Student: The target is the sulfurtransferase TusE homolog from Haemophilus influenzae: MLNINGIEVETDKDGYLLHSQQWNEDAARAIAQLESIELTDAHWEVIYFVRDFYQEYNTSPAIRMLVKAMAEKLGADKGNSRYLQHLFPEGPAKQATKLAGLPKPAKCL

The starting design is a 66-residue minibinder: SNYEREAARIRREIQQLKSILYNLESQLARNAGDSRIAARLIRKIEEIEHYIKLYMKDLAAVEAAQ

Computed backbone of the complex, before any changes:
Amino acid sequence: MLNINGIEVETDKDGYLLHSQQWNEDAARAIAQLESIELTDAHWEVIYFVRDFYQEYNTSPAIRMLVKAMAEKLGADKGNSRYLQHLFPEGPAKQATKLAGLPKPAKCL
Amino acid sequence: SNYEREAARIRREIQQLKSILYNLESQLARNAGDSRIAARLIRKIEEIEHYIKLYMKDLAAVEAAQ
Repeated sequence: MLNINGIEVETDKDGYLLHSQQWNEDAARAIAQLESIELTDAHWEVIYFVRDFYQEYNTSPAIRMLVKAMAEKLGADKGNSRYLQHLFPEGPAKQATKLAGLPKPAKCL
Repeated sequence: SNYEREAARIRREIQQLKSILYNLESQLARNAGDSRIAARLIRKIEEIEHYIKLYMKDLAAVEAAQ
């Protein structure tokens, strides 16, 4: 559990946000500190893609979907596994889902 | 082999997408008379079909590498 500037961020033992409706960019920054990630514009683009995907399909994208979608949106130089692993060293789909404030996926696409 | 494990993973991912596609097609059949709902469902179906095609290309590449 993390409290930043009076905002309490409750996570489960694996680092997933317990109350996804409380997500905002400050919650994402708090989670990034737990994940040892320095957020950049590239991270934010992935985070918002994952949130939009969840709204549409009610699940988080797995790595293959994320790679293909980012390649179409940002080009092959940013839509590949090496680039995404660099942004999210502990696993792109896992960390992007956590930063997006979405539930731990039981079933990914 | 590593190729066999990757191919099995891709096949499972395709089956997950096909399950979503089947559900969307069932919803479309039930809502064909509502043009707004049907249009939204058709866009979702087309998007899932697009990703299935991309995944099948990945599978073919892995299988060719064996």

How does it sit on the target?

Tutor: Every structure and binding effect we discuss is computed, not measured. The binder lays two helices against the target. On the first, Glu6 and Glu13 form salt bridges with target Arg64, Ile10 rests against that arginine, and Ile20 meets target Leu109.

On the second, Arg40 and Lys44 pair with target Glu56, Glu47 and Ile48 contact target Tyr57, and His50 hydrogen-bonds to target Glu72. Binder Tyr51, Leu54 and Tyr55 together cover target Arg64, Met65 and Lys68, while binder Asp58 pairs with both of those positive residues.

Student: What happens with glutamate in place of Ile10 and aspartate in place of Leu54?

Tutor: The mutant ranks far worse than its parent, the best design so far. The original side chains lie against target Arg64 and Lys68, respectively, and the mutant has no reliable placement. Acids might seem natural partners for those residues, but probably cover their hydrocarbon stems poorly.

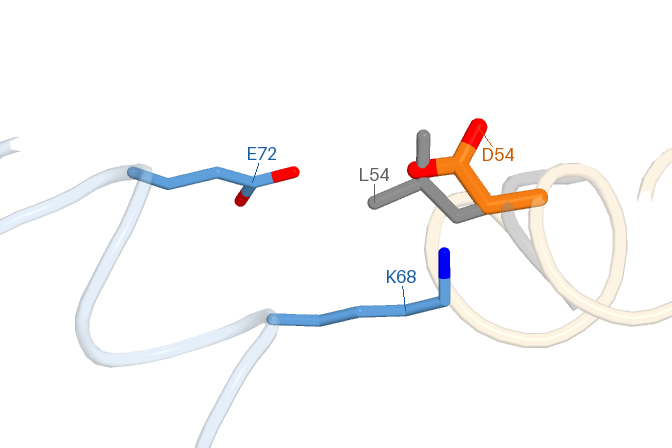
Aspartate in place of Leu54, with the old side chain gray, the new one orange, and target Lys68 and Glu72 blue. The close-ups each come from a single predicted structure, whose polar contacts are dashed; the description keeps to bonds found in a majority of the models.

Student: And aspartate in place of Tyr3, with lysine in place of Glu47?

Tutor: This pair is predicted to impair binding. Tyr3 has no lasting target contact, whereas Glu47 hydrogen-bonds to target Tyr57. Reversing that charge is a plausible cause, but the mutant's position is uncertain and neither mutation is isolated.

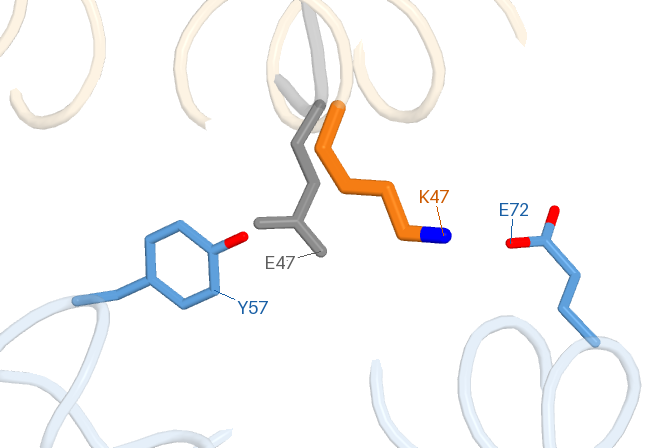
Lysine in place of Glu47, beside target Tyr57 and Glu72.

Student: What about arginine in place of Gln15?

Tutor: It ranks worse. Gln15, on the first helix, makes no steady contact with the target, yet the mutant cannot be placed confidently. The contacts do not explain why.

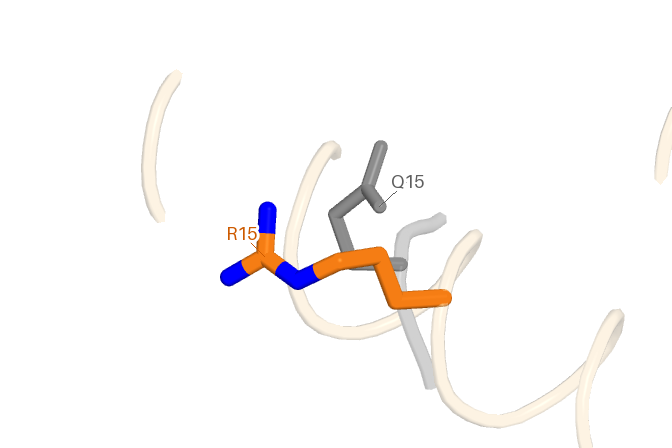
Arginine in place of Gln15, with no target residue near enough to draw.

Student: Tryptophan in place of Glu13, plus methionine in place of Ile20?

Tutor: The modelled interaction gets much weaker. The parent's salt bridge to target Arg64 and packing against target Leu109 give way to an uncertain arrangement. Lost charge or added bulk could be responsible.

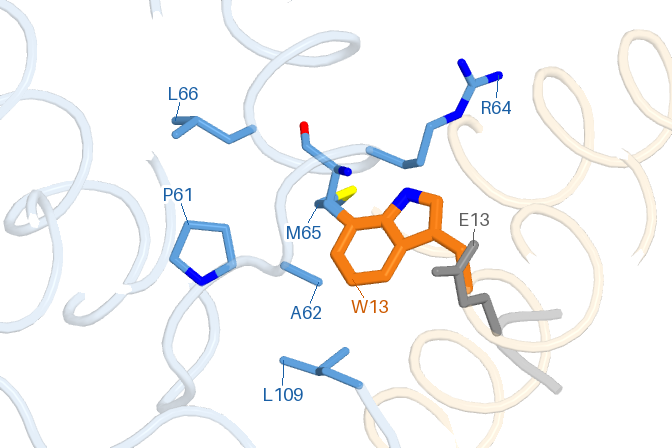
Tryptophan in place of Glu13, among target residues including Arg64, Met65 and Leu109.

Student: How about proline in place of Asn2 and alanine in place of Arg30?

Tutor: That mutant probably comes out behind, so the parent stays. Neither first-helix position holds onto the target before or after, leaving no explanation in the contacts.

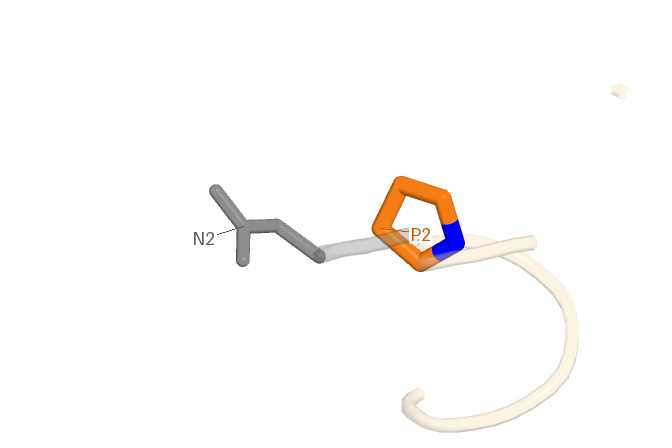
Proline in place of Asn2, with no target residue in range.

Student: What does glutamine in place of Arg9 do?

Tutor: It is predicted to improve binding, and this mutant becomes the parent. Neither side chain steadily touches the target. Elsewhere, binder Leu17 gains packing against target Met65, Glu47 a salt bridge to target Lys73, and Tyr51 a hydrogen bond to target Glu72. The benefit may be indirect, through how the helices settle.

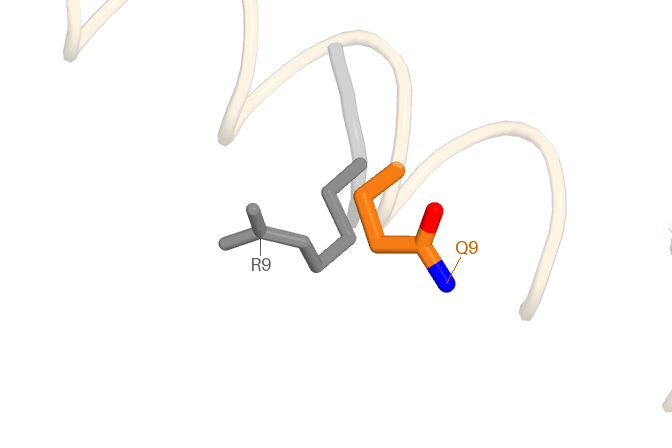
Glutamine in place of Arg9, with no target residue close enough to show.

Student: And leucine in place of Glu47?

Tutor: It ranks far worse. Glu47 hydrogen-bonds to target Tyr57 and pairs with target Lys73. Leucine can do neither, and no dependable pose emerges. A purely hydrophobic side chain seems ill suited to this polar spot.

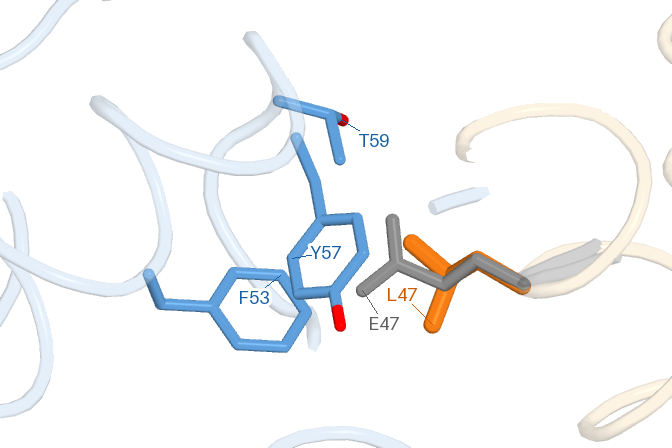
Leucine in place of Glu47 near target Phe53, Tyr57 and Thr59, with the old binder overlaid on the new pose.

Student: Arginine in place of Lys53?

Tutor: The prediction is essentially unchanged, and the parent stays. This second-helix position keeps its charge and still lacks a steady target partner. Binder Glu13 gains a salt bridge to target Lys107, and Ile20 meets target Tyr57, so extra contacts need not bring a better rank.

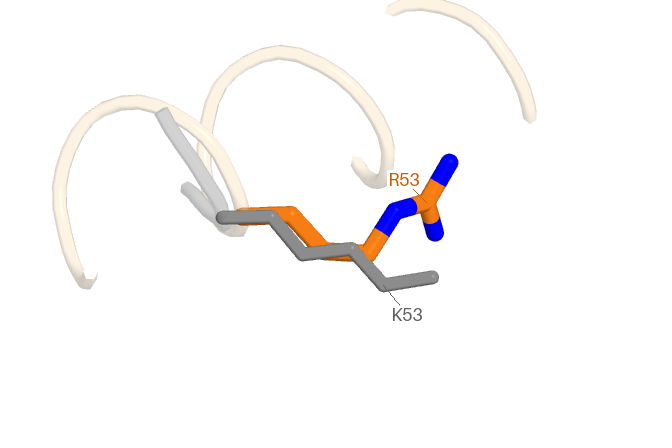
Arginine in place of Lys53, with no target residue nearby to draw.

Student: What about leucine in place of Ile14?

Tutor: It is predicted to diminish binding. Neither isomer engages the target, but binder Glu13 loses its salt bridge to target Arg64. New hydrogen bonds from binder Gln9, Arg12 and Gln16 to the target backbone at Cys108 and Leu109 apparently fail to compensate. The altered branching may shift the first helix.

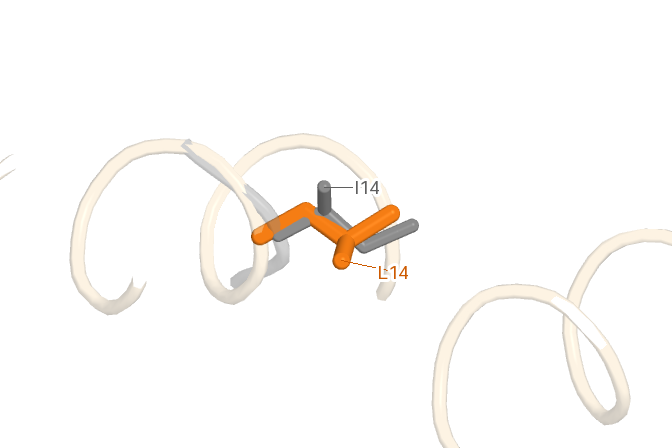
Leucine in place of Ile14, with no target residue in range.

Student: And glutamate in place of Ile10, by itself?

Tutor: That comes out far behind. Isoleucine rests against target Arg64, whereas the mutant finds no convincing pose. This mutation is therefore damaging without any change at Leu54. With binder Glu6, Glu13 and Asp58 already around the arginine, another acid may crowd like charges while removing nonpolar cover.

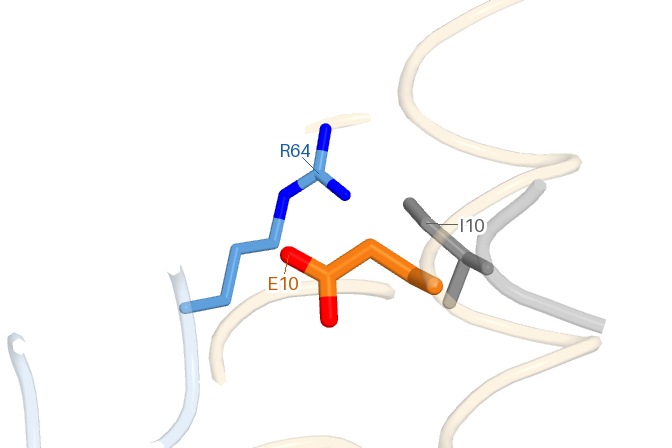
Glutamate in place of Ile10, beside target Arg64.

Student: Glycine in place of Asp34, with threonine in place of Glu47?

Tutor: The modelled interaction gets slightly weaker. Position 34, in the binder's loop, has no steady target contact either way. Threonine only grazes target Tyr57, without glutamate's hydrogen bond or salt bridge. Binder Leu17 also leaves target Met65, while Glu13 and Gln16 pick up target Leu109 and Cys108. A small polar residue seems more tolerable at 47 than leucine, though the loop mutation clouds the comparison.

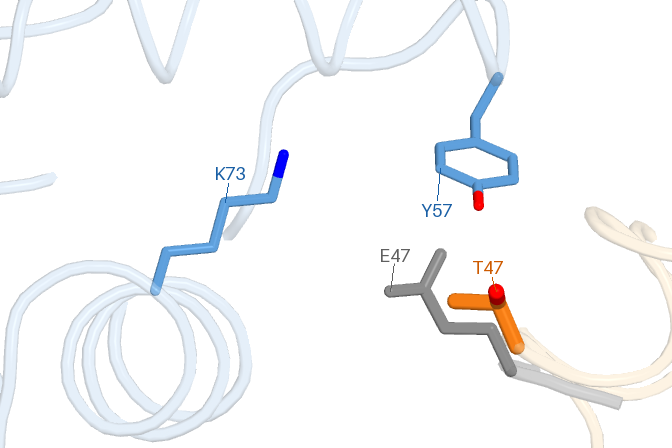
Threonine in place of Glu47, with target Tyr57 and Lys73.

Student: How do asparagine in place of Ile10 and phenylalanine in place of Leu17 fare?

Tutor: Together they rank far worse. The parent's residues lie against target Arg64 and Met65, respectively, and the mutant's placement is unreliable. Polarity at 10 may again be the trouble, but the larger ring at 17 could contribute.

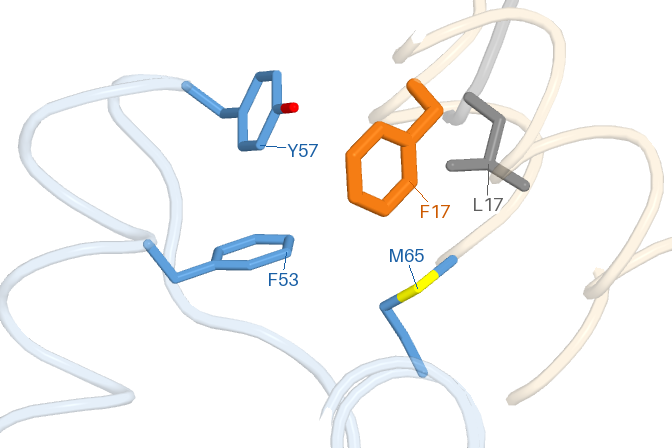
Phenylalanine in place of Leu17, near target Phe53, Tyr57 and Met65.

Student: What about proline in place of Asn2 with alanine in place of Ser19?

Tutor: This mutant comes out ahead, and both mutations carry forward. Neither position has a steady target contact before or after. Proline can suit the start of a helix and alanine favors its middle, so the first helix may be steadier, but neither earns the credit alone.

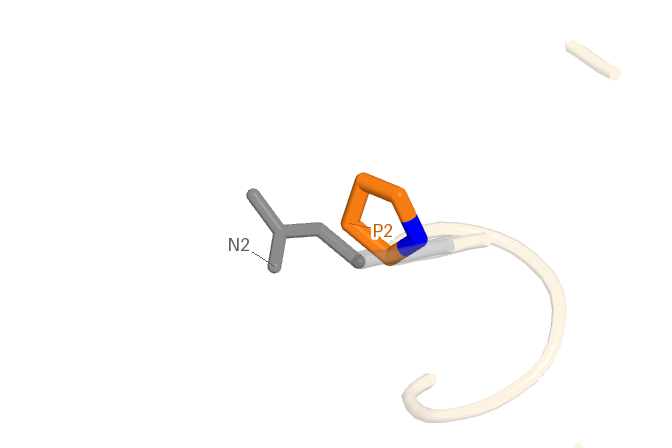
Proline in place of Asn2, with no target residue near enough to show.

Student: Tyrosine in place of Gln16, and methionine in place of Ile48?

Tutor: They are predicted to boost binding, giving a new parent. Gln16 merely brushes target Lys107 and Cys108, whereas tyrosine hydrogen-bonds to target Thr59 and lies against target Ala106 and Leu109. Flexible Met48 keeps isoleucine's contact with target Tyr57. Binder Lys44 gains a hydrogen bond to the backbone of target Glu56, while Tyr51 loses its bond to target Glu72. Either mutation could supply the gain.

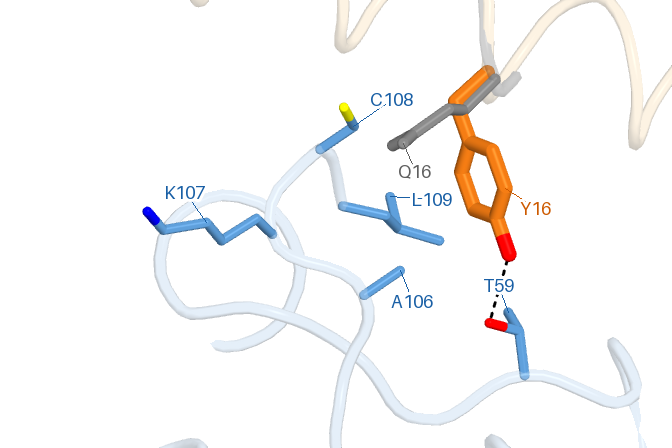
Tyrosine in place of Gln16, with target Thr59 and Ala106 through Leu109.

Student: Then what about asparagine in place of Tyr16?

Tutor: It ranks about the same, and the parent keeps tyrosine. Asparagine gives up the ring's contacts, and binder Lys44 and His50 lose hydrogen bonds to target Glu56 and Glu72. Those contacts thus look dispensable. That hints at Met48 as the source of the earlier gain, without isolating it.

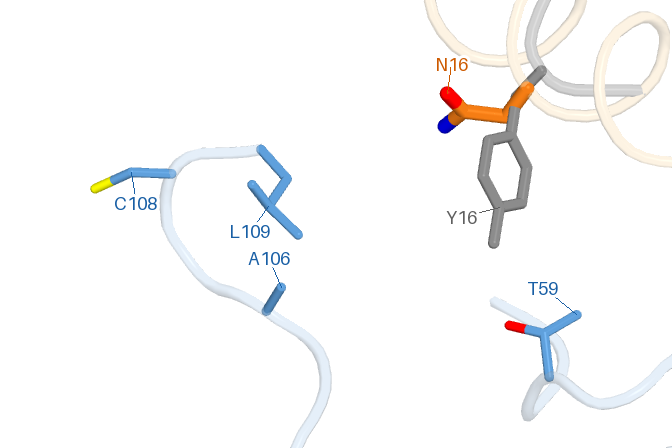
Asparagine in place of Tyr16, near target Thr59, Ala106, Cys108 and Leu109.

Student: Methionine in place of Arg12?

Tutor: Predicted binding holds level, so arginine stays. Both side chains only skim target Cys108, suggesting that charge matters little at this edge of the interface.

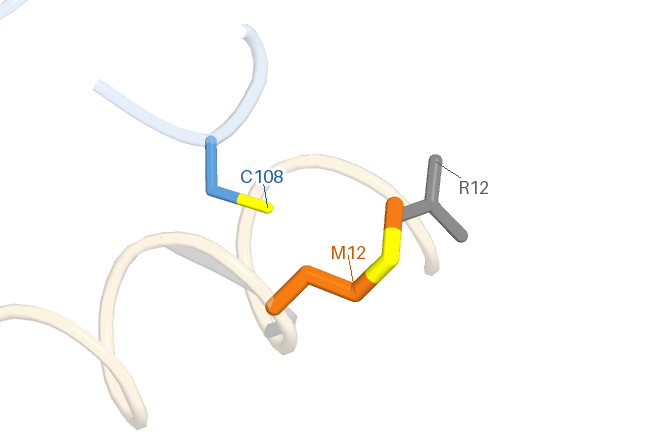
Methionine in place of Arg12, beside target Cys108.

Student: And glycine in place of Tyr51?

Tutor: It is predicted to impair binding severely. The ring spans target Met65, Lys68, Ala69 and Glu72, and without it the binder has no trustworthy pose. Glycine removes that broad surface and may also loosen the second helix.

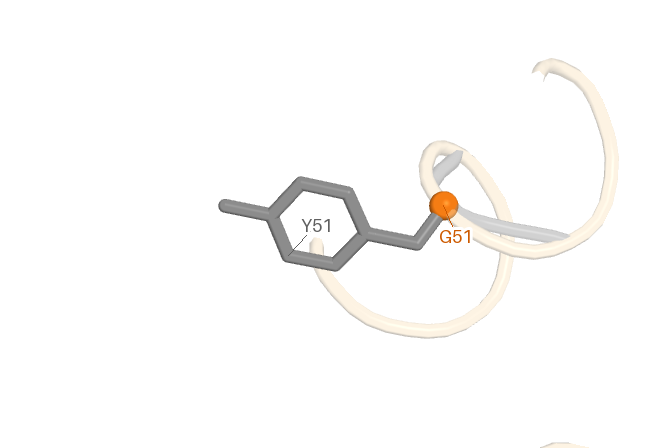
Glycine in place of Tyr51, with the old binder overlaid on the new pose and no target residue close enough to draw.

Student: What of methionine in place of Leu17 and tryptophan in place of Tyr55?

Tutor: The mutant falls far behind in the prediction. Leu17 touches target Met65, while Tyr55 nestles against target Arg64, Met65 and Lys68 and hydrogen-bonds to that methionine's backbone. The new arrangement is uncertain. Tryptophan is bulkier and lacks the hydroxyl, so it may fit poorly, though the mutation at 17 could share the blame.

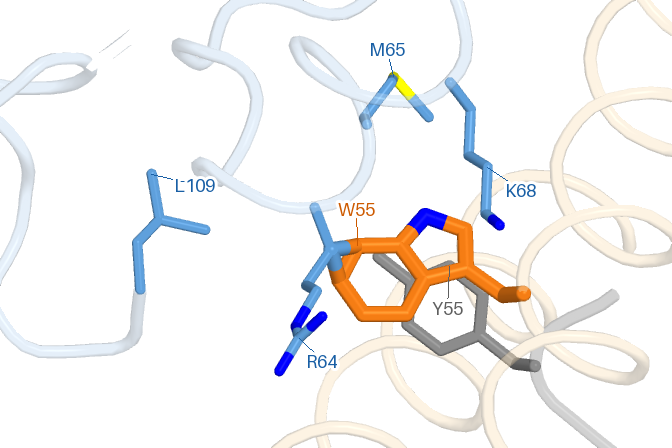
Tryptophan in place of Tyr55, among target Arg64, Met65, Lys68 and Leu109.

Student: Isoleucine in place of Gln9, with valine in place of Tyr51?

Tutor: The modelled interaction becomes far weaker. Gln9 hardly reaches target Lys107 and Cys108, whereas Tyr51 covers a broad helical patch, and the mutant cannot be placed reliably. As with glycine, losing the ring is the likelier cause, although valine's effect is not isolated.

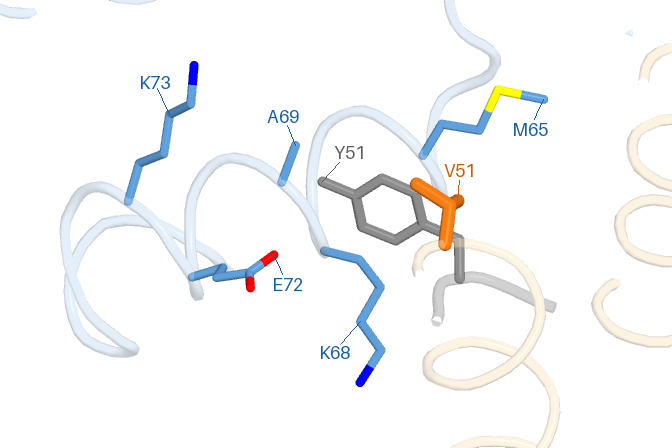
Valine in place of Tyr51, facing target Met65, Lys68, Ala69, Glu72 and Lys73.

Student: Which design is best overall?

Tutor: It is the current parent: SPYEREAAQIRREIQYLKAILYNLESQLARNAGDSRIAARLIRKIEEMEHYIKLYMKDLAAVEAAQ

It carries proline in place of Asn2, glutamine in place of Arg9, tyrosine in place of Gln16, alanine in place of Ser19 and methionine in place of Ile48. It ranks far better than the start, with moderate confidence in its predicted interface.

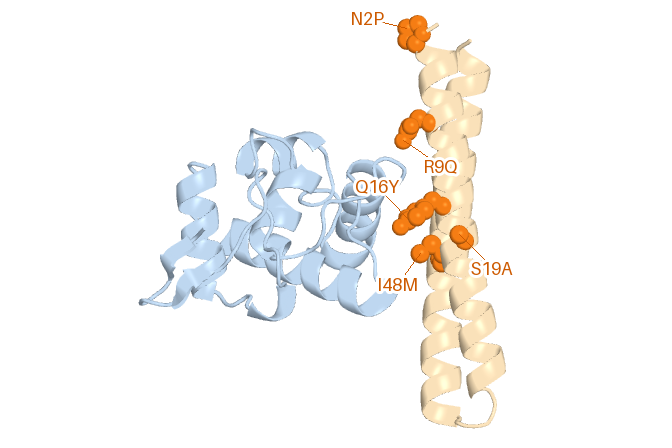
The whole final complex, with the target pale blue, the binder pale orange and side chains that differ from the start as orange spheres.

Student: So what does this target want from a binder?

Tutor: The predictions favor nonpolar cover over target Arg64, Met65 and Lys68, supplied by binder Ile10, Leu17, Leu54 and the rings of Tyr51 and Tyr55, with acids at binder positions 6, 13 and 58 pairing with the positive charges. Around target Glu56, Tyr57 and Lys73, they favor keeping binder Lys44, a polar residue at 47, preferably glutamate, and a hydrophobic one such as methionine at 48. Single mutations support Ile10, Glu47 and Tyr51 most directly.

Binder positions 12, 16 and 53 tolerate some variation, and glutamine is preferred over arginine at 9. The predictions argue against an acid at 10, leucine at 47 or a small residue at 51 and, less certainly, tryptophan at 13 or 55. They also disfavor leucine at 14 and arginine at 15, so even positions without a steady target contact deserve care.